# Design review: a minibinder against an oxygenase ferredoxin subunit

Target, a non-heme iron oxygenase ferredoxin subunit from Alphaproteobacteria: MERRLPQFEHASTRICAVSDIPEDDGLKVEFPDRSPLAVWLVEDKVFVTDDTCTHGQASLTDGGMLDGFIIECGLHLGAFDIRDGRVESAPCTKPLTVYAASVLDGDVYADLVTLVEIERHHG

Starting binder, 64 residues: MKRIILTIRLIIQAARMLRLTKIGLRNSGESPEDRARYRREIRFYQAKLRQYFARLRALIAAAA

Structure prediction before any mutation:
């Protein structure tokens, strides 16, 4: 146990406190060296996505509305599932990036360095 | 109150998008594929308006 921490932990970045995530809305988290993230709390689960709609660059937290797991963009009213980023409706065509996230001691952590592959979903 | 205000903003935007899409249909020229797409989008925004007005009524009733 004297060895350097496993690489698994260095992939996580602290994003925000769970208590800062508003009910029925998302929390926009800004970074100096990347585009903003959105953090969502639904059914006691936390999800982390890009905050920027893939269609029109609109902020999903600054005008969108979360309904269950579906975030509706406020500009062209396209929608994404926050669990996997899947496009819910046109005109959006590119999925929303979703980041692997966990909660530890009331704080949200996300893996921002590893690209999360879009898994095939059979509906 | 926040969800009511947000729903009103979505109604306004859906109405704007409906108007813009109708303009797109008028300007689509001879492309049957483009016209079909615009007609689908028009129906989409009409459905969104119905959905959002129903949502607004429910939110107002719950606040009463």
């Amino acid at each position: 146990m004297e060895r350097r921490l496993p690489q698994f932990e260095h992939a996580s970045t602290r994003i925000c406190a769970v208590s800062d995530i508003p009910e029925d809305d998302g929390l926009k988290v800004e970074f100096p060296d990347r585009s903003p993230l959105a953090v969502w709390l639904v059914e006691d689960k936390v999800f982390v996505t890009d905050d920027t709609c893939t269609h029109g660059q609109a902020s999903l937290t600054d005008g969108g509305m979360l309904d269950g797991f579906i975030i509706e963009c406020g500009l062209h009213l396209g929608a994404f599932d926050i669990r996997d980023g899947r496009v819910e409706s046109a005109p959006c065509t590119k999925p929303l990036t979703v980041y692997a996230a966990s909660v530890l001691d009331g704080d949200v952590y996300a893996d921002l360095v590893t690209l999360v592959e879009i898994e095939r979903h059979h509906g | 109150m926040k969800r009511i205000i947000l729903t009103i903003r979505l109604i306004i935007q859906a109405a704007r998008m409906l108007r813009l899409t109708k303009i797109g249909l008028r300007n689509s020229g001879e492309s049957p594929e483009d016209r079909a797409r615009y007609r689908r989008e028009i129906r989409f925004y009409q459905a969104k308006l119905r959905q959002y007005f129903a949502r607004l009524r429910a939110l107002i009733a719950a606040a009463a």

The site on the target combines strands and loops. The strands carry the hydrophobic Met65 and Leu77 and the acidic Asp67 and Glu72. The loops supply Asp24 and Asp25, Gly63 and Gly64, Gly74 to His76, and Ser89 to Pro91. The binder meets this surface with two helices.

All structures and changes in binding described here are computed rather than measured. Each trial mutates the running best, initially the starting design, and is compared with it.

## Trial 1: Y52F

Binder Tyr52, on helix 2, rests against target Glu72, and Y52F removes its hydroxyl. The predicted effect on binding is essentially none.

The variant has no reliable pose, so its contacts are unknown, but the hydroxyl appears dispensable. The starting design remains the running best.

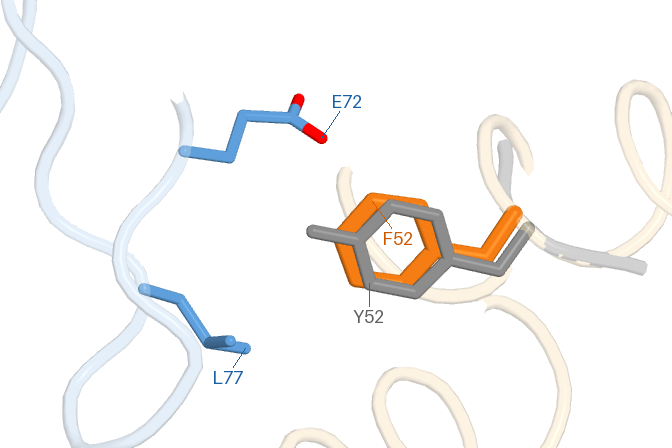
Y52F near target Glu72 and Leu77, with the old side chain in gray, the new one in orange and the target's residues in blue. Here and below, any dashes link polar atoms that lie close in one sampled model; the text counts only contacts that most of the models share.

## Trial 2: Y45F

Y45F takes the hydroxyl from binder Tyr45, a helix 2 residue that hydrogen-bonds to the backbone of target His76 and lies against Leu77. With this mutation, predicted affinity holds steady.

The modelled placement is uncertain, though the result suggests that the hydrogen bond is not essential. Tyr45 stays.

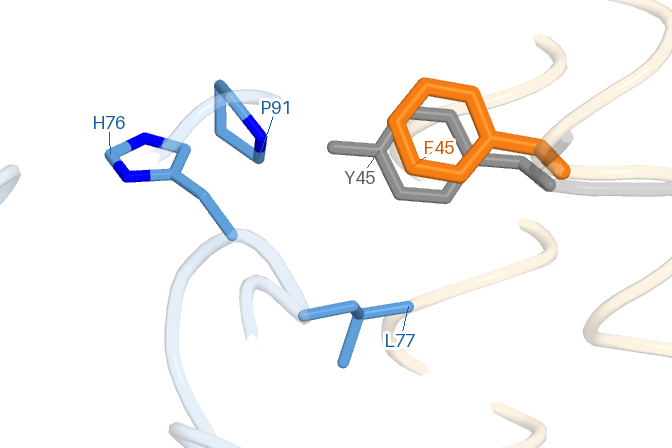
Y45F beside target His76, Leu77 and Pro91.

## Trial 3: L10Q and Q13V

On helix 1, binder Leu10 contacts target Met65, while binder Gln13 touches target Leu75 and hydrogen-bonds to its backbone. Versus the running best, the variant with L10Q and Q13V is predicted to be the weaker binder.

It cannot be placed with confidence and is dropped. Glutamine may suit the methionine less well than leucine does, and valine's side chain cannot hydrogen-bond, so either mutation could be responsible.

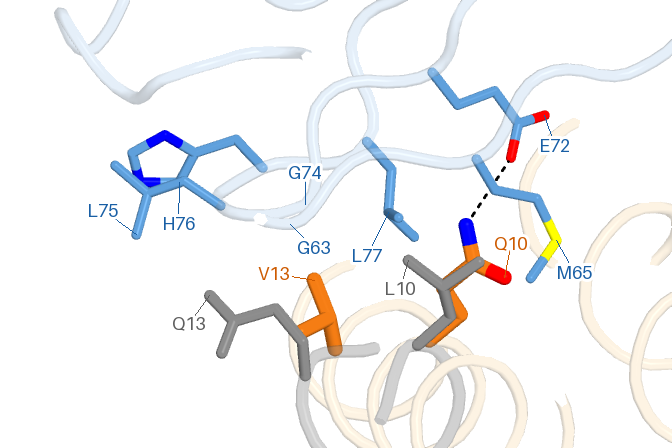
L10Q and Q13V among target residues including Met65, Leu75 and Leu77.

## Trial 4: L6Q and A58R

Binder Leu6, on helix 1, lies against target Gly63, whereas binder Ala58, on helix 2, has no stable contact. The takeaway for L6Q with A58R is that predicted binding improves.

Gln6 now meets target Met65, and Arg58 forms no lasting contact. A polar residue may fit better near the acidic loop, or added positive charge may favor the acidic site from a distance. The effects cannot be separated, and both mutations carry forward.

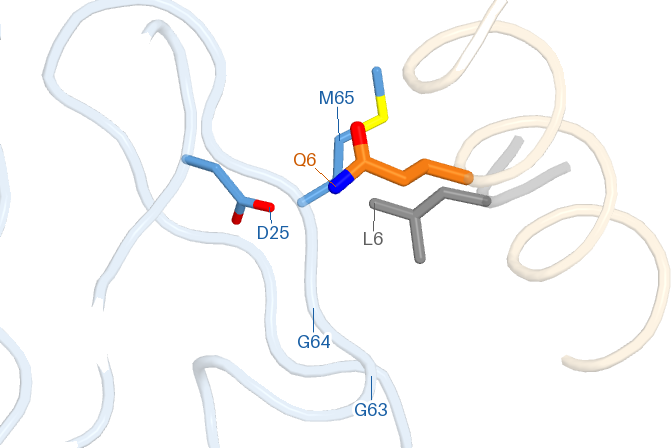
L6Q near target Asp25, Gly63, Gly64 and Met65.

## Trial 5: Q6K

Q6K puts a positive charge where binder Gln6 touches target Met65. Relative to the running best, it makes the modelled interaction neither stronger nor weaker.

Lys6 forms a salt bridge with target Asp25 and a hydrogen bond to the Gly64 backbone, but gives up the Met65 contact. These changes may cancel. The running best keeps Gln6.

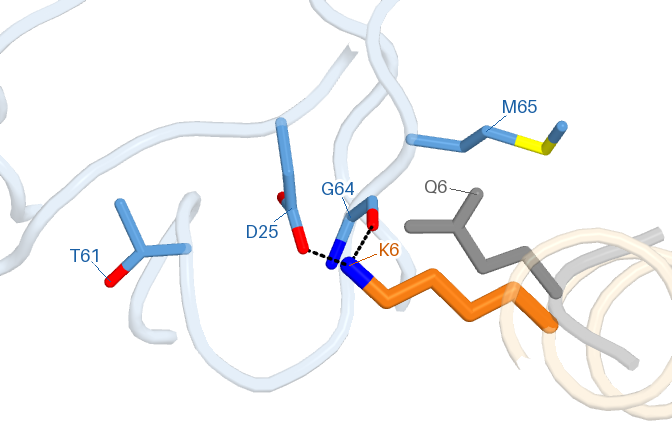
Q6K with target Asp25, Thr61, Gly64 and Met65.

## Trial 6: L10D

L10D places a short acidic side chain where binder Leu10 meets target Met65. Predicted binding moves downward.

No dependable pose emerges. Aspartate probably sacrifices hydrophobic packing while bringing negative charge toward an already acidic surface. Leu10 is retained.

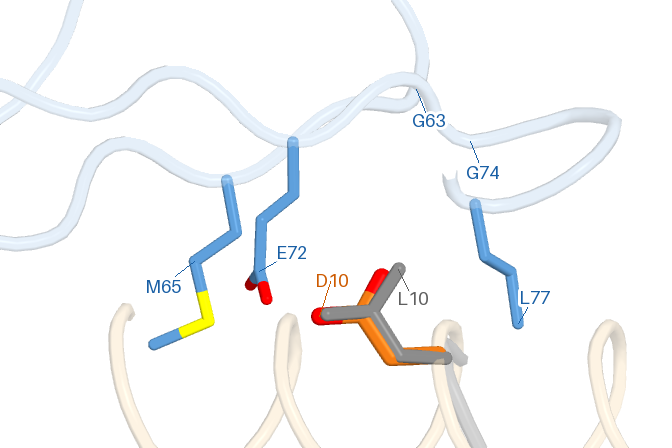
L10D laid onto the earlier design's pose, near target Met65, Glu72 and Leu77.

## Trial 7: R9E and R55F

Binder Arg9, on helix 1, only grazes target Gly63. Binder Arg55, on helix 2, lies on target Met65 and forms salt bridges with Asp67 and Glu72. When R9E and R55F replace them, predicted affinity falls sharply.

The new contacts cannot be assigned. Phenylalanine cannot make the salt bridges, and glutamate may be repelled by the site. Lost charge complementarity is a plausible cause, though each mutation's share is unknown. Both arginines stay.

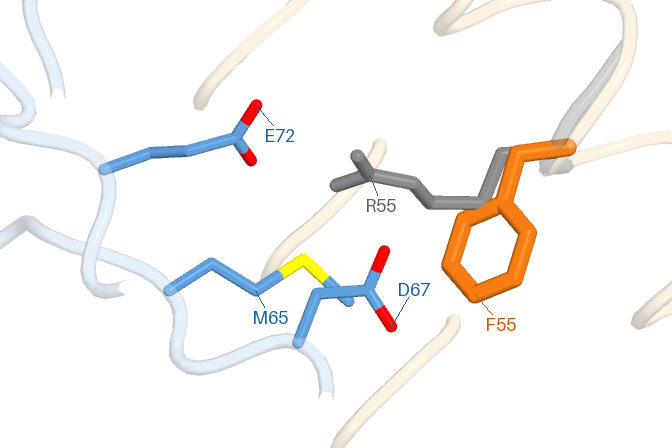
R55F superimposed on the earlier design's pose, with target Met65, Asp67 and Glu72.

## Trial 8: F44W and Y52F

On helix 2 of the running best, Phe44 brushes target His76, Leu77, Ser89 and Ala90, and Tyr52 sits against target Glu72 and Leu77. The variant with F44W and Y52F is expected to be the stronger binder.

Trp44 settles onto target Ala90 and Pro91, while Phe52 only skims Glu72 and Leu77. Binder Arg3 loses a hydrogen bond to the target Asp24 backbone, and binder Lys48 loses its salt bridge with Glu72. Since Y52F alone is neutral in trial 1, the larger indole is the likelier source of the gain, although that comparison uses an earlier background. Both mutations are kept.

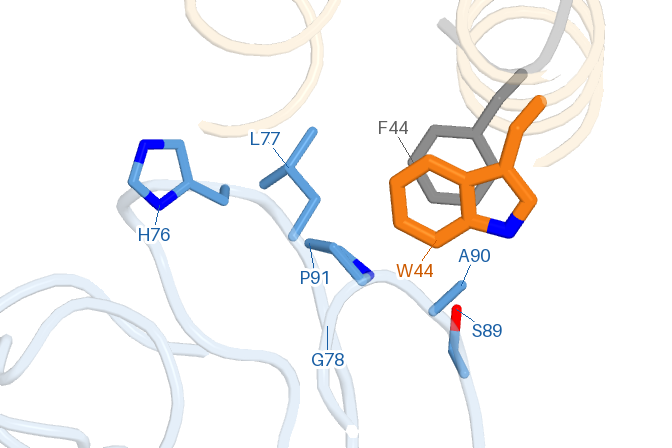
F44W among target residues including Leu77, Ser89, Ala90 and Pro91.

## Trial 9: R3I and L10Y

Binder Arg3, on helix 1, touches target Asp24 and Met65, hydrogen-bonds to the Leu66 backbone and pairs with Asp67. Binder Leu10 also contacts Met65. Relative to the running best, R3I with L10Y makes the computed interaction far weaker.

The binding geometry is unresolved. Isoleucine cannot reproduce arginine's polar contacts, and tyrosine may be too bulky for leucine's place. Either could explain the loss, and neither is adopted.

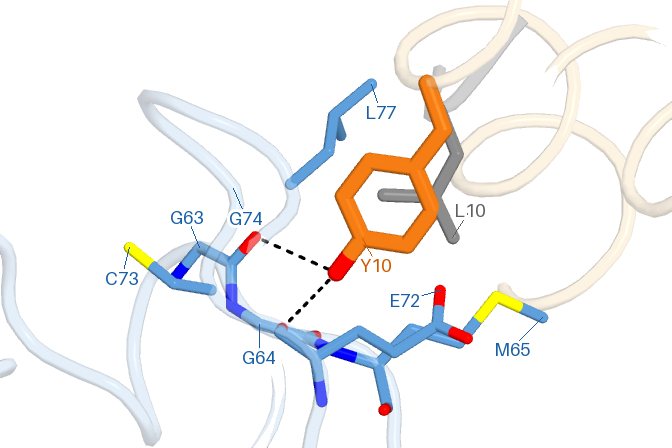
L10Y near target residues including Gly63, Met65, Glu72 and Leu77.

## Trial 10: Q6K

Q6K returns in a background where binder Gln6 hydrogen-bonds to target Asp25 and contacts Met65. The direction of predicted binding is upward.

Lys6 makes a salt bridge with Asp25 and, unlike in trial 5, stays against Met65. Holding both contacts may explain the difference, and the pair of trials shows that a mutation's value can depend on the rest of the design. Lys6 joins the running best.

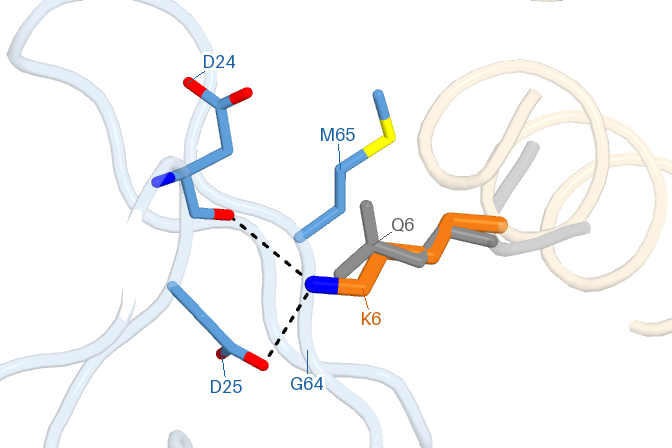
Q6K beside target Asp24, Asp25, Gly64 and Met65.

## Trial 11: R40A

Binder Arg40, on helix 2, has no persistent contact with the target. R40A trims it to a methyl group, and predicted affinity falls steeply.

Ala40 makes no stable contact either. Elsewhere, binder Lys48 loses hydrogen bonds to target Ser89 and the Ala90 backbone, while binder Trp44 gains contact with target Leu77. Arg40 may act indirectly, through overall charge or the seating of its helix, since its own contacts do not explain the loss. It is retained.

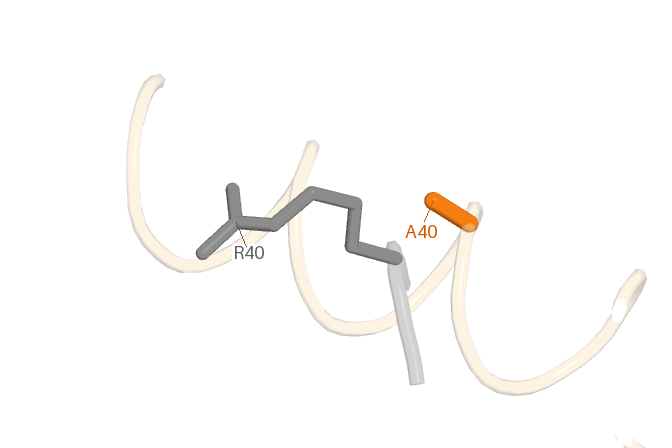
R40A, with no target residue close enough to be drawn.

## Trial 12: K2R and Q13N

On helix 1, binder Lys2 forms a salt bridge with target Asp25, and binder Gln13 hydrogen-bonds to the target Leu75 backbone and touches Leu77. Versus the running best, the variant with K2R and Q13N is predicted to bind far more weakly.

Both mutations are conservative, yet no trustworthy pose results. Asparagine may be too short to reach the backbone, or arginine may fit poorly beside Asp25. The pair is discarded.

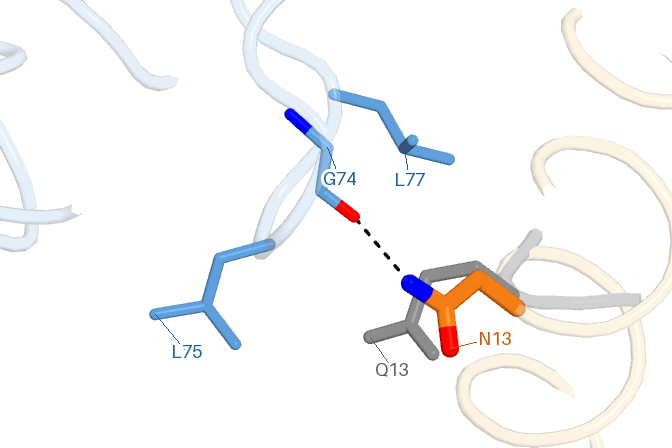
Q13N with target Gly74, Leu75 and Leu77.

## Trial 13: K6V and L10A

Binder Lys6 and Leu10 both lie against target Met65, and Lys6 also pairs with target Asp25. For K6V with L10A, the takeaway is that modelled binding deteriorates greatly.

The pose is again uncertain. Valine cannot form the salt bridge, and the two shorter side chains probably leave Met65 less covered. The running best is unchanged.

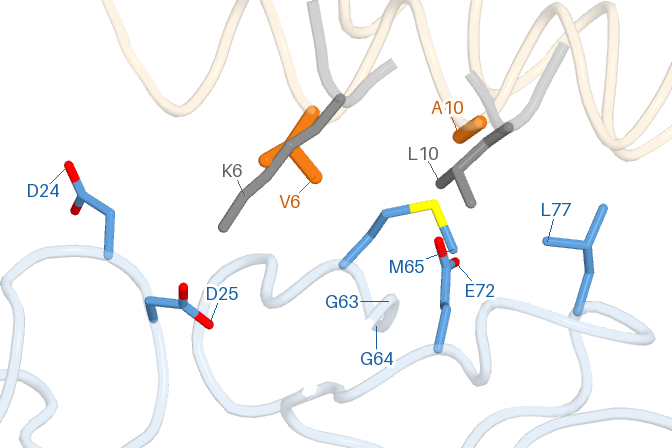
K6V and L10A near target residues including Asp25, Met65 and Leu77.

## Trial 14: S28A

Binder Ser28 sits in a loop and has no sustained contact with the target. Relative to the running best, S28A leaves the predicted interaction about as strong.

Ala28 also stays off the interface. The salt bridge between binder Lys2 and target Asp25 disappears, which suggests that it contributes little. Ser28 stays.

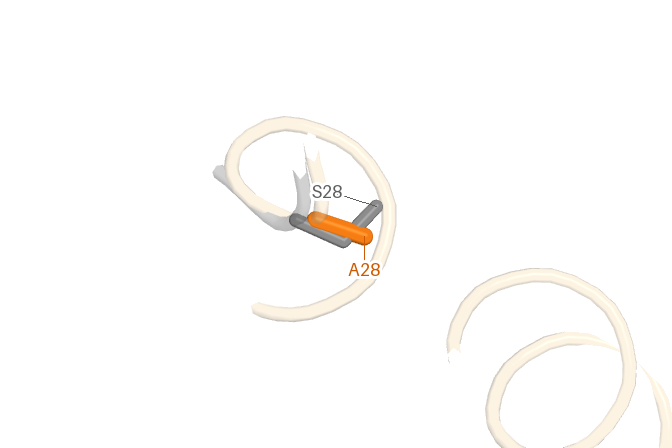
S28A, with no target residue within drawing distance.

## Trial 15: Q51H

Q51H replaces binder Gln51, a helix 2 residue that hydrogen-bonds to target Glu72. Predicted binding moves upward.

His51 makes only glancing contact with Glu72, so the contacts do not account for the gain. The mutation carries forward.

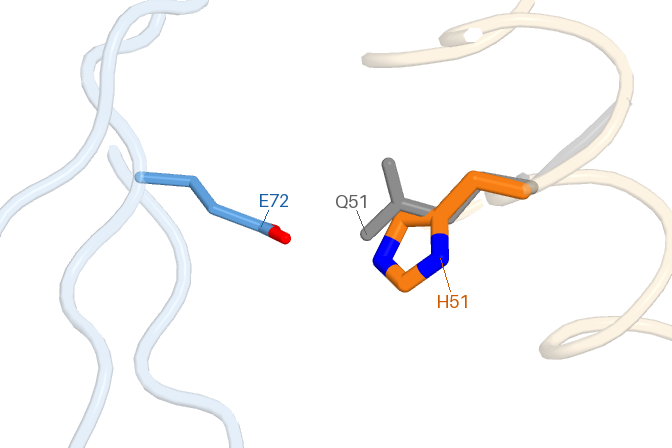
Q51H beside target Glu72.

## Trial 16: K6Q and A14G

On helix 1, binder Lys6 pairs with target Asp25 and contacts Met65, while binder Ala14 just reaches target Leu77. With K6Q and A14G, predicted affinity falls.

Gln6 keeps the Met65 contact but lacks the salt bridge, and Gly14 still grazes Leu77. Undoing the mutation from trial 10 probably contributes, and glycine may also destabilize the helix. Neither mutation is kept.

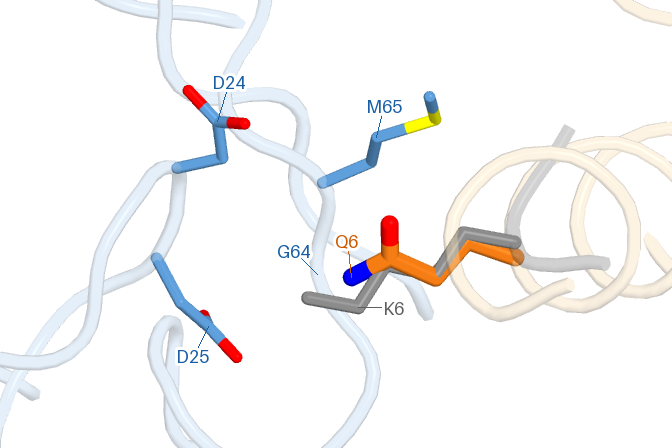
K6Q with target Asp24, Asp25, Gly64 and Met65.

## The resulting design

The overall best is the design from trial 15, which differs from the start by L6K, F44W, Q51H, Y52F and A58R. It is predicted to bind far better than the starting design, and its interface is modelled with confidence.

Final binder: MKRIIKTIRLIIQAARMLRLTKIGLRNSGESPEDRARYRREIRWYQAKLRHFFARLRRLIAAAA

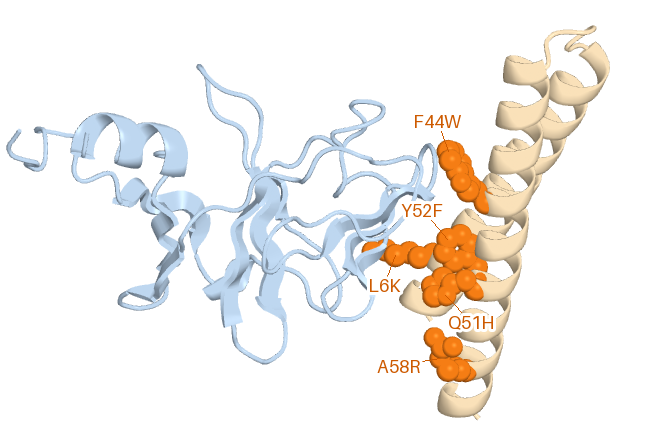
The whole final complex, with the target in pale blue, the binder in pale orange and the side chains that differ from the start as orange spheres.

## What this target wants from a binder

The predictions favor hydrophobic packing on target Met65 and Leu77, bordered by long, positively charged side chains. Binder Arg3, Lys6 and Arg55 supply both features: each lies against Met65, while Arg3 pairs with target Asp67, Lys6 with Asp25, and Arg55 with Asp67 and Glu72. Leucine is preferred at binder position 10, where every variant fares worse, although only L10D is tested alone.

Along the target's loops, the models favor glutamine at binder position 13 to reach the Leu75 backbone, and probably tryptophan at 44 to cover Ala90 and Pro91. Binder positions 45 and 52 tolerate tyrosine or phenylalanine. Binder Met17 rests on target His76, and binder Lys48 hydrogen-bonds to target Leu77, Ser89 and Ala90, but neither is tested by mutation. Binder Arg40 and His51 are favored for reasons their own contacts do not reveal.

The predictions argue against adding acidic residues to the binding face, shortening the side chains that cover Met65 or reach the target's backbone, and removing an arginine merely because it makes no direct contact.